Target, a response regulator from Luteibacter: MSPAGAGLYLMTGPRIMLVEDEFLIAHVVSELLESEGMTVVGPYAAIQPAMAMLDGGERPDGAILDVNLAEQRVFSLADRLIELRVPIVFTTGYDASILPERYAGIPCLQKPVRIALVLDALGLTVPRSDETRPSSPREGQP

Starting nanobody, numbered sequentially along the chain: QVQLVESGGGLVQAGGSLRLSCAASGSTSLINRMGWYRQAPGKQRELVAAILSSGRILYADSVKGRFTLSRDNAKNTVYLQMNSLKPEDTAVYYCNVRTYDEYWGQGTQVTVSS

In silico complex, binder last:
């Protein structure tokens, strides 16, 4: 039995693309994702291998995209994922990041990210009952 | 923006069945999660069932085997079939839809008499 990386173990978890060029951050986020039952696609340090995965016909269940990817702009990959209807979250290591207007409403979270918030934004988990809104539920528009 | 229309609640005897529905309309091109929560008087709101963006369906342990969540993608509608109802299932049931924003229905009362 291979406890690490065996395909059988990984076939049951949602597949999350991680694009992050800092090795320690990519490792920590991968460990956190795996501890939550996710399968990490990548991590990729650049957009080209992530694009190649998509060109090969694979579709992840969600993606975590570093806005500050060195030497490359992650936005072409983001656009491709949006076209595939894959939910995405941006991460940033700086106090402020300026995203193109077309990404309004998509979360951009400060590193170090809280993995539970990422997974909730991607629709891959549900919040615990004590993390839901208080007893005054928001009304839908009739 | 997303609007939610819930229906299907009411009063039923223990052991009976109800079917709740929730239709989502508006900006529904990306729905990351849909489902139902419930809140009994004096208790915290709790998950009943949800369809995640992966397609996985989660159920609260207390309803597994009795409740079935399903989705009609053409109508952007989620259904909760509730069988073998117990007085403990009495609550206000809320539809919940997640895009990148969170939306909640107004709630529908389900009352199960013993």
């Amino acid at each position: 039995m291979s406890p690490a990386g065996a395909g059988l173990y990984l076939m049951t978890g949602p597949r999350i693309m991680l694009v992050e060029d800092e090795f320690l951050i990519a490792h920590v986020v991968s460990e956190l994702l795996e501890s939550e039952g996710m399968t990490v696609v990548g991590p990729y340090a650049a957009i080209q291998p992530a694009m190649a995965m998509l060109d090969g016909g694979e579709r992840p269940d969600g993606a975590i995209l570093d806005v500050n990817l060195a030497e490359q702009r992650v936005f072409s990959l983001a656009d491709r994922l949006i076209e595939l209807r894959v939910p995405i979250v941006f991460t940033t290591g700086y106090d402020a990041s300026i995203l193109p207007e077309r990404y309004a409403g998509i979360p951009c979270l400060q590193k170090p990210v809280r993995i539970a918030l990422v997974l909730d934004a991607l629709g891959l988990t549900v919040p615990r009952s004590d993390e839901t809104r208080p007893s005054s539920p928001r009304e839908g528009q009739p | 923006q997303v609007q939610l229309v819930e229906s299907g609640g009411g009063l039923v005897q223990a052991g009976g069945s109800l079917r709740l529905s929730c239709a989502a309309s508006g900006s529904t091109s990306l729905i990351n999660r849909m489902g139902w929560y419930r809140q009994a008087p004096g208790k915290q709101r709790e998950l009943v069932a949800a369809i995640l963006s992966s397609g996985r369906i989660l159920y609260a342990d207390s309803v597994k085997g009795r409740f079935t969540l399903s989705r009609d993608n053409a109508k952007n509608t989620v259904y909760l079939q509730m069988n073998s109802l117990k007085p403990e299932d009495t609550a206000v049931y809320y539809c919940n839809v997640r895009t990148y924003d969170e939306y909640w229905g107004q709630g529908t009362q389900v009352t199960v008499s013993s």

Nothing here is measured: the structures are predicted, and each outcome comes from comparing how their interfaces score.

## Design 1

The starting nanobody, the first incumbent, receives N32H, S54A and Y100F. Its Asn32 touches target Pro87 and hydrogen-bonds to the Ala121 backbone, while Ser54 rests on target Pro14. Tyr100 lies against target Ile106 and Pro107 and hydrogen-bonds to the Ile88 backbone.

The combination is expected to hurt badly, and no reliable binding pose emerges. Losing the tyrosine hydroxyl may contribute, but the three effects cannot be separated.

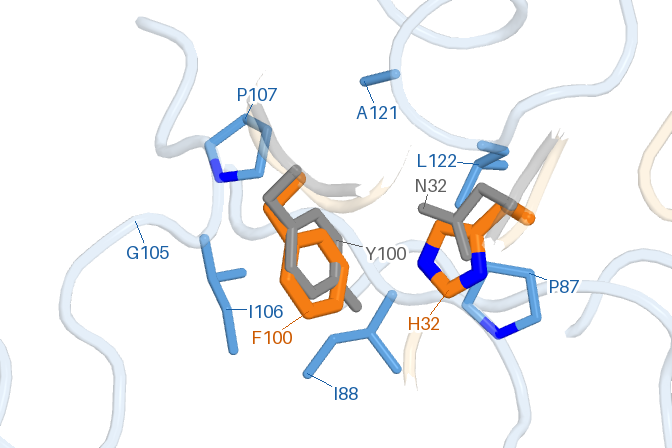
Y100F and N32H (old side chains gray, new orange) beside target Pro87, Ile88 and Ala121 (blue). These views use one predicted model apiece and draw its polar contacts as dashes; a bond that most other predictions lack is treated as absent in the text.

## Design 2

R33T replaces a CDR1 arginine that forms a salt bridge with target Asp120 and a hydrogen bond to the Thr125 backbone. The result is far inferior by the score and cannot be placed with confidence. Threonine is uncharged and probably too short to reach these partners.

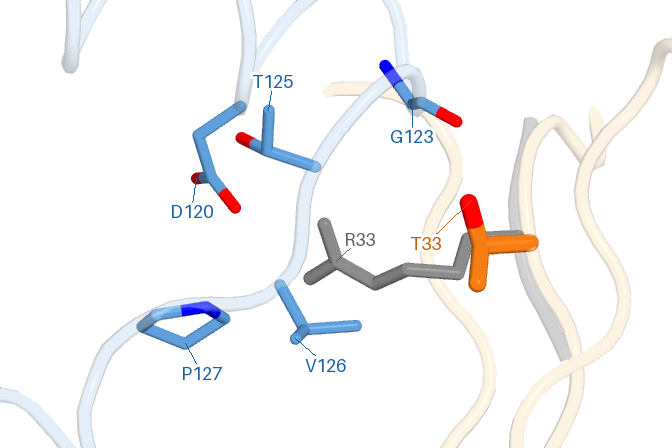
R33T overlaid on the incumbent's pose, near target Asp120 and Thr125.

## Design 3

R33M and R98T remove both arginines that pair with target Asp120. S53V changes a CDR2 serine that hydrogen-bonds to the target backbone at Leu122 and Gly123. Together they are expected to hurt greatly. The pose becomes uncertain, plausibly because several polar anchors disappear at once.

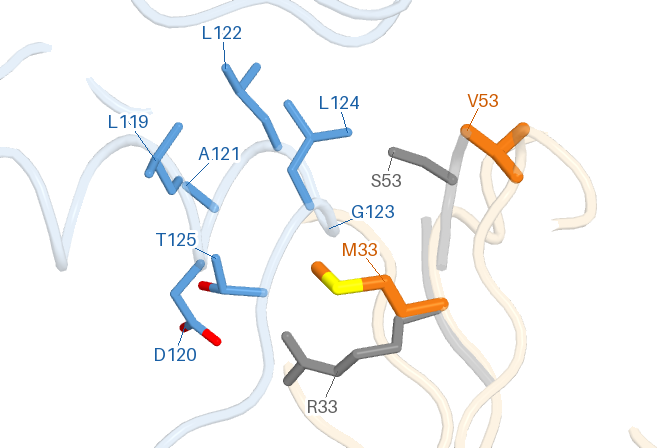
R33M and S53V on the incumbent's pose, with target Asp120, Leu122 and Gly123.

## Design 4

S29D, N32S and R98T alter residues that contact the target's Arg85 backbone, Pro87 and Ala121, and Asp120, respectively. By the score, this design is much inferior. Its placement is unresolved, and the missing charge of binder Arg98 is one possible cause.

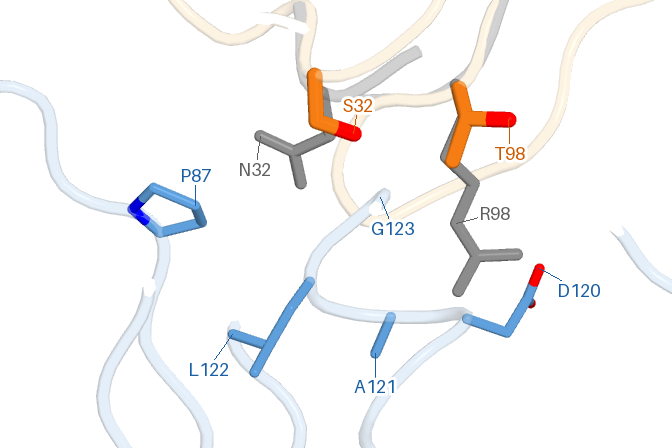
R98T and N32S superimposed on the incumbent, near target Pro87 and Asp120.

## Design 5

S29Y, R33Y and S54I put bulky side chains where the binder meets target Arg85, Asp120 and Thr125, and Pro14, respectively. The set is expected to hurt severely. No dependable complex is predicted, and losing Arg33 could be enough to account for that.

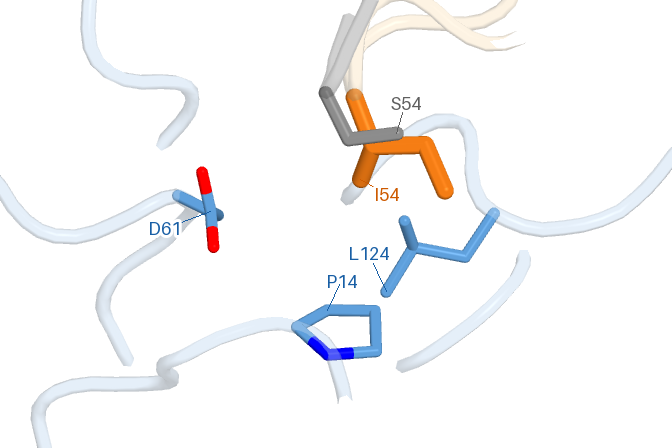
S54I beside target Pro14, Asp61 and Leu124.

## Design 6

R33I puts a branched hydrophobic residue in place of the arginine that reaches target Asp120 and Thr125. It is far inferior by the score, with no trustworthy pose. The likely problem is that this side chain offers neither charge nor hydrogen bonds.

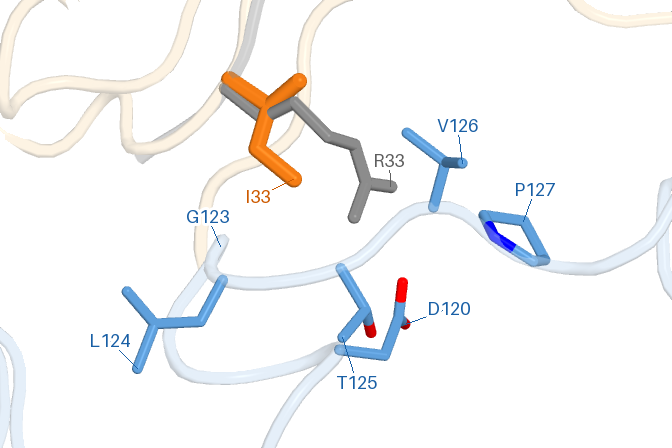
R33I laid onto the incumbent's pose, with target Asp120 and Thr125.

## Design 7

L30I changes a leucine that only grazes target Arg85 and Pro87. Alongside it, R33F and S54L replace the partners of target Asp120 and Pro14. These mutations are expected to hurt substantially. The docking is too uncertain to interpret, though the result resembles earlier losses of Arg33.

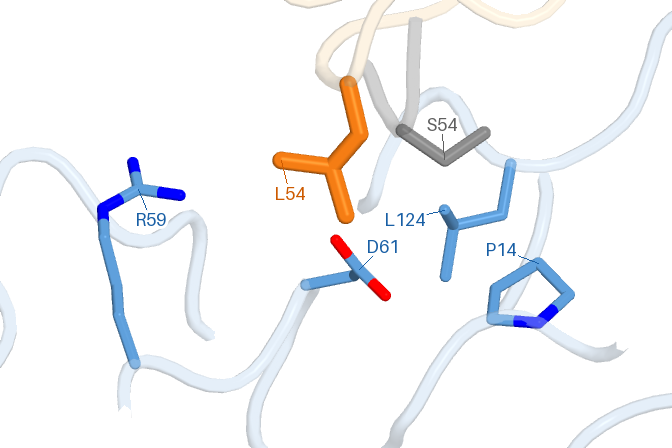
S54L on the incumbent's pose, near target Pro14 and Asp61.

## Design 8

R33E reverses the charge of the residue paired with target Asp120. The score marks it as far inferior, and the model settles on no clear pose. Glutamate would presumably repel the aspartate that arginine attracts.

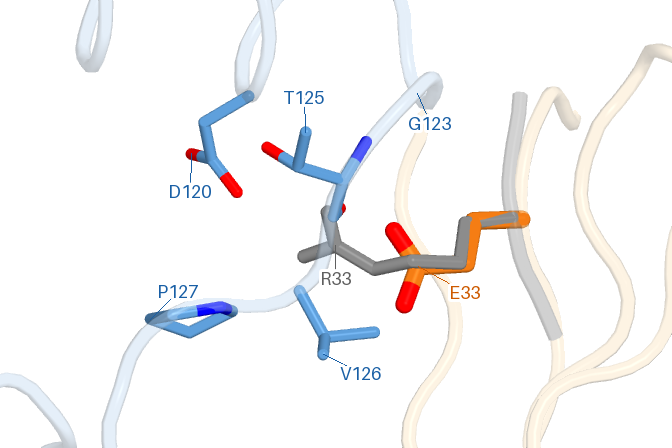
R33E overlaid on the incumbent, beside target Asp120 and Thr125.

## Design 9

L52Q changes a CDR2 leucine resting on target Leu124. In CDR3, R98H and Y100W replace the partners of target Asp120 and of Ile88, Ile106 and Pro107. The trio is expected to hurt heavily and yields no credible pose. A hydrophobic contact, a salt bridge and a hydrogen bond are all at risk, so no single mutation can be blamed.

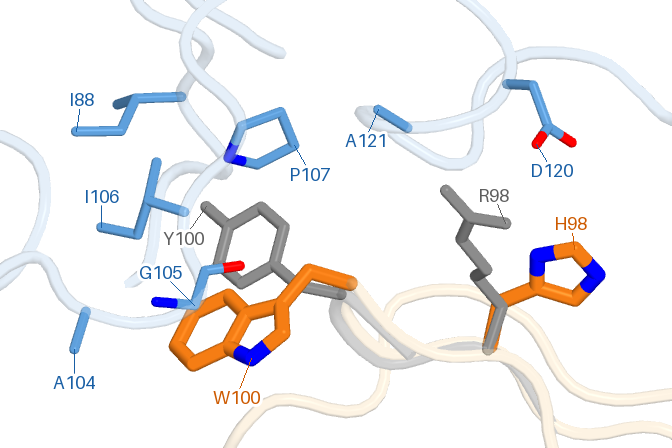
Y100W and R98H on the incumbent's pose, with target Ile88, Pro107 and Asp120.

## Design 10

R33N substitutes a short amide for the arginine bonded to target Asp120 and Thr125. It is inferior by the score, though less so than the other Arg33 replacements. In a shifted pose, Asn33 hydrogen-bonds to the target's Gly123 backbone, and binder Arg98 loses its packing against Asp120. The new bond may partly compensate for the missing arginine.

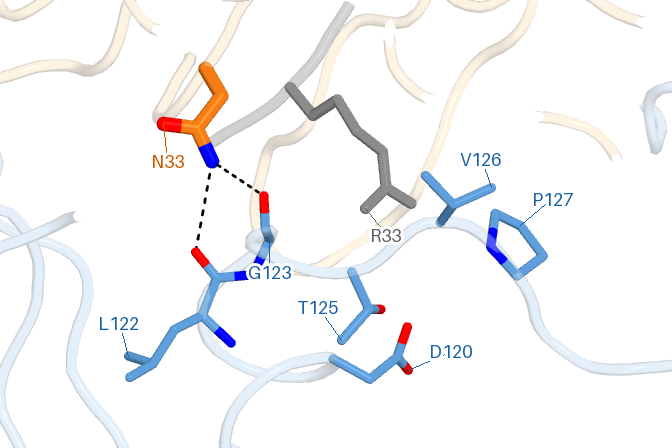
R33N near target Asp120, Gly123 and Thr125.

## Design 11

S29F, S54G and Y100M change the residues that meet the target's Arg85 backbone, Pro14, and the patch of Ile88, Ile106 and Pro107. This design is expected to hurt. Its pose is doubtful, so the loss of Tyr100's ring and hydroxyl is only a candidate explanation.

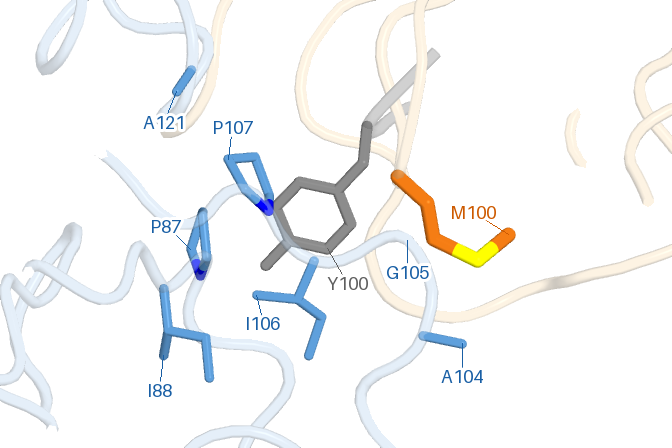
Y100M beside target Ile88, Ile106 and Pro107.

## Design 12

S29F alone replaces the CDR1 serine whose backbone-mediated hydrogen bond links it to target Arg85. The mutation is expected to help, and this design becomes the incumbent.

Phe29 keeps that bond and settles against target Ile82 and Arg85, probably burying surface that serine cannot cover. The pose shifts, and binder Leu30, Leu58 and Tyr100 gain packing on target Pro87, Val126 and Ile88, respectively. Design 11's setback therefore seems to involve S54G, Y100M or both.

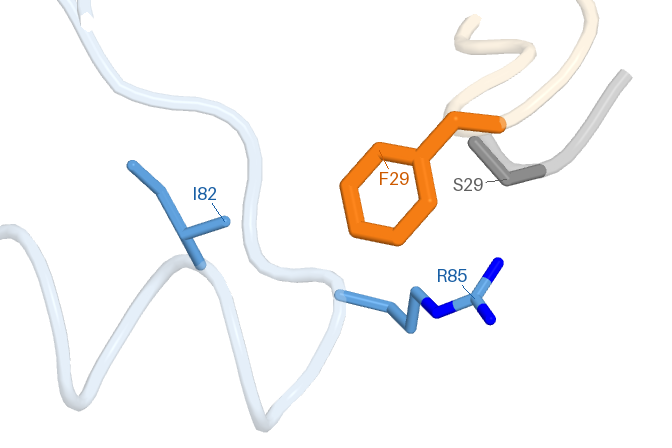
S29F with target Ile82 and Arg85.

## Design 13

N32W, L52W and D101S are added to the S29F incumbent. Here Asn32 hydrogen-bonds to the target's Ala121 backbone and touches Leu122, Leu52 rests on target Thr125, and Asp101 has no steady partner. The outcome is far inferior by the score. No convincing pose is found, perhaps because two tryptophans are hard to accommodate in this setting.

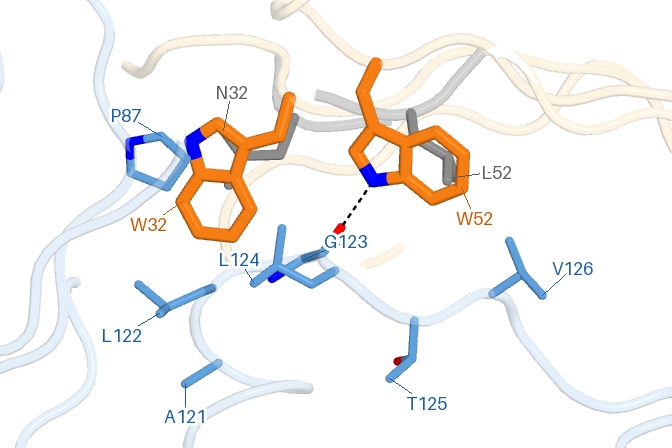
N32W and L52W near target Ala121, Leu122 and Thr125.

## Design 14

L30Y, L58I and T99S change a leucine lying on target Arg85 and Pro87, another on Val126, and a threonine that brushes Ala121. They are expected to hurt.

Tyr30 touches target Pro87 and hydrogen-bonds to the Ile88 backbone, but Ile58 and Ser99 make no lasting contact. Binder Phe29 also loses its packing on target Arg85. The losses apparently outweigh the new bond.

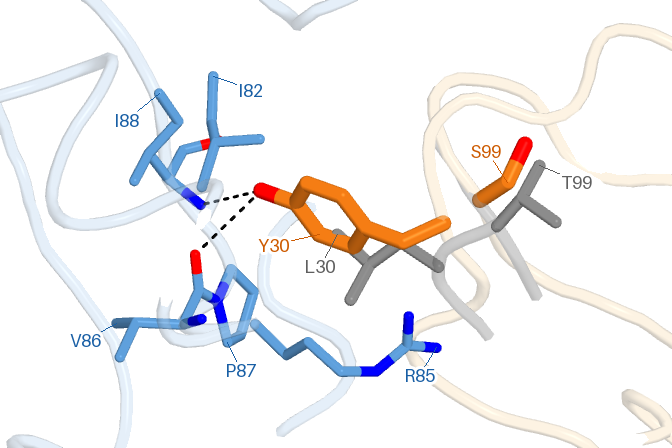
L30Y and T99S, with target Arg85, Pro87 and Ile88.

## Design 15

N32W by itself replaces the asparagine contacting target Ala121 and Leu122. By the score it is much inferior. Trp32 lies against target Pro87 and Leu122, but the hydrogen bond is gone. Binder Phe29 loses its packing on target Ile82 and Arg85, and Leu30 comes away from Pro87, suggesting that the large ring displaces its CDR1 neighbors.

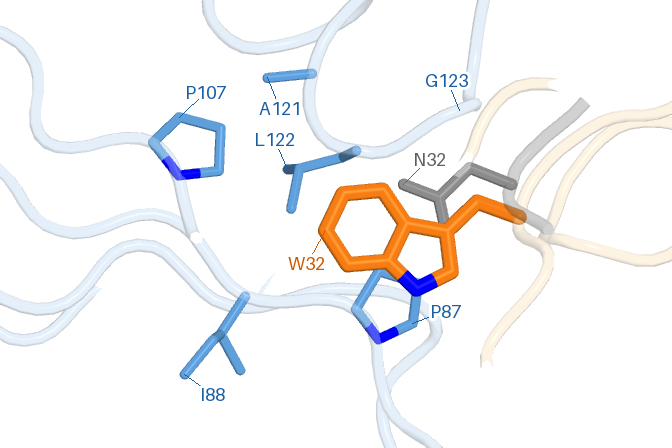
N32W beside target Pro87, Ala121 and Leu122.

## Design 16

L52W by itself enlarges the leucine resting on target Thr125. This is expected to hurt. Trp52 reaches target Met11 and Val126 and hydrogen-bonds to the Gly123 backbone. However, the pose moves, costing binder Leu30 its packing and Asn32 its bond to target Ala121. The gain in CDR2 may come at CDR1's expense.

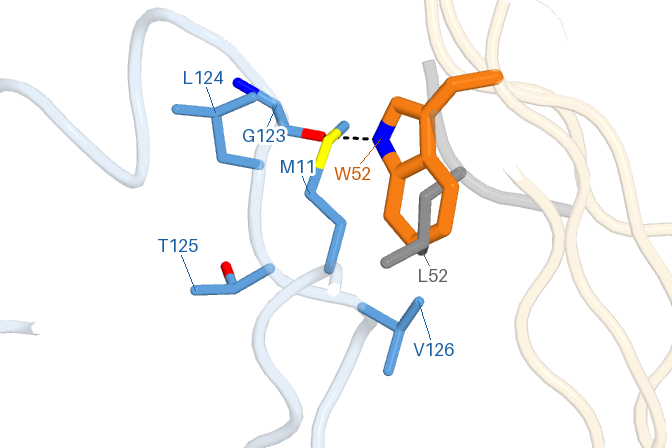
L52W with target Met11, Gly123 and Val126.

## Design 17

L30G, N32W and L52W remove the side chain lying on target Arg85 and Pro87 and enlarge those touching target Leu122 and Thr125. The combination is superior by the score and becomes the incumbent, retaining S29F.

In a shifted pose, Trp32 spreads over target Arg85, Val86, Pro87 and Gly123, while Gly30 only skims Arg85. Trp52 contacts target Val126 and bonds to the Gly123 backbone. Phe29 trades packing on target Arg85 for Tyr103 and Ile106, and binder Arg33 loses its salt bridge.

Each tryptophan is unfavorable alone, as is the pair with D101S. Glycine thus plausibly provides room or flexibility for Trp32 to take over Leu30's surface, although L30G is never tested alone.

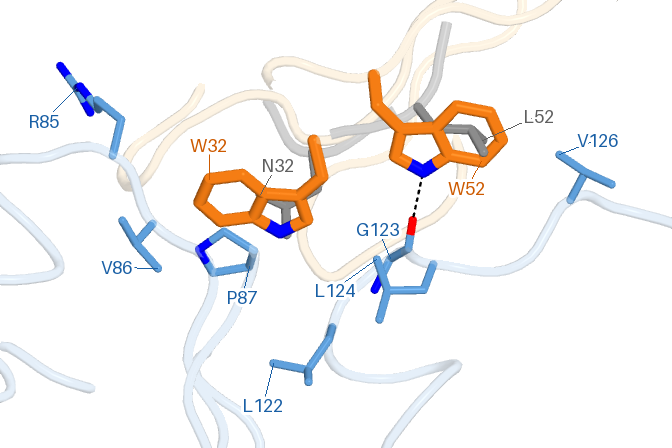
N32W and L52W near target Arg85, Pro87, Gly123 and Val126.

## Design 18

Y103A trims the binder's own Tyr103, a CDR3 residue without a stable target contact. The design is about level by the score, so the incumbent stays. Ala103 has no steady partner either, which may explain the indifference, although the pose shifts and contacts are exchanged elsewhere.

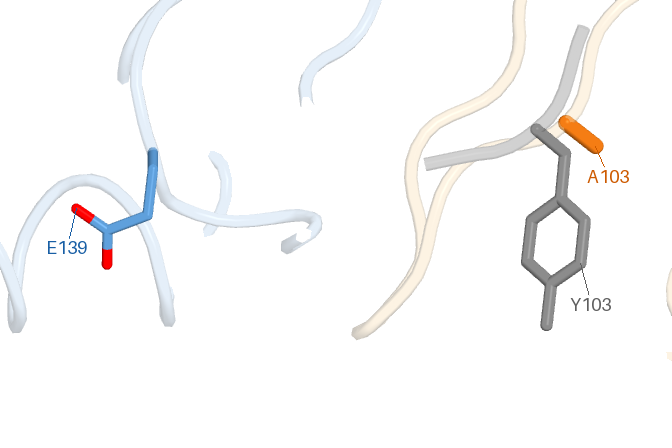
Binder Y103A with target Glu139.

## What the predictions favor

The best design overall is Design 17, which carries S29F, L30G, N32W and L52W. It is far superior to the start by the score, and its interface is confidently predicted.

Final sequence: QVQLVESGGGLVQAGGSLRLSCAASGSTFGIWRMGWYRQAPGKQRELVAAIWSSGRILYADSVKGRFTLSRDNAKNTVYLQMNSLKPEDTAVYYCNVRTYDEYWGQGTQVTVSS

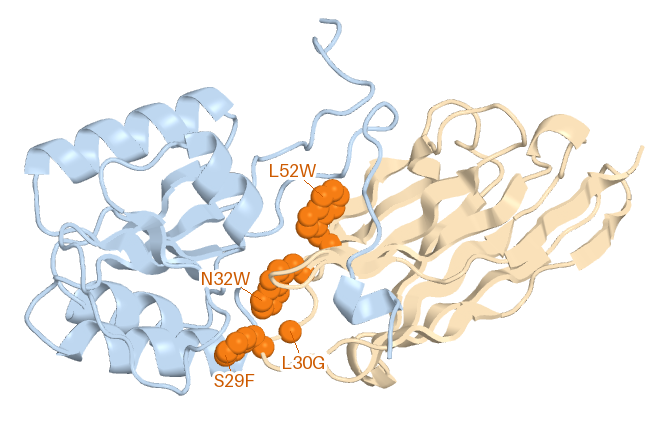
The final complex, with the target pale blue, the binder pale orange and side chains that differ from the start as orange spheres.

The predictions favor aromatic side chains on the target's nonpolar patches: Phe29 on Ile82, Tyr103, Ala104 and Ile106, Trp32 around Pro87, and Trp52 on Val126. The tryptophans are favored only as a set with Gly30. Binder Tyr100 combines packing on target Ile106 and Pro107 with a bond to the Ile88 backbone.

Arginines supply much of the polar contact. Binder Arg98 pairs with target Asp120, Arg56 pairs with target Asp61, and Arg33 bonds to the target's Thr125 backbone. Arg33 beats every single replacement tried in the starting design, whereas Arg98 and Tyr100 are changed only in combinations. Framework Tyr37 and Trp104 extend the interface over target Pro127.

For predicted binding, avoid replacing Arg33, be cautious with Arg98 and Tyr100, and avoid tryptophan at binder position 32 or 52 while Leu30 remains.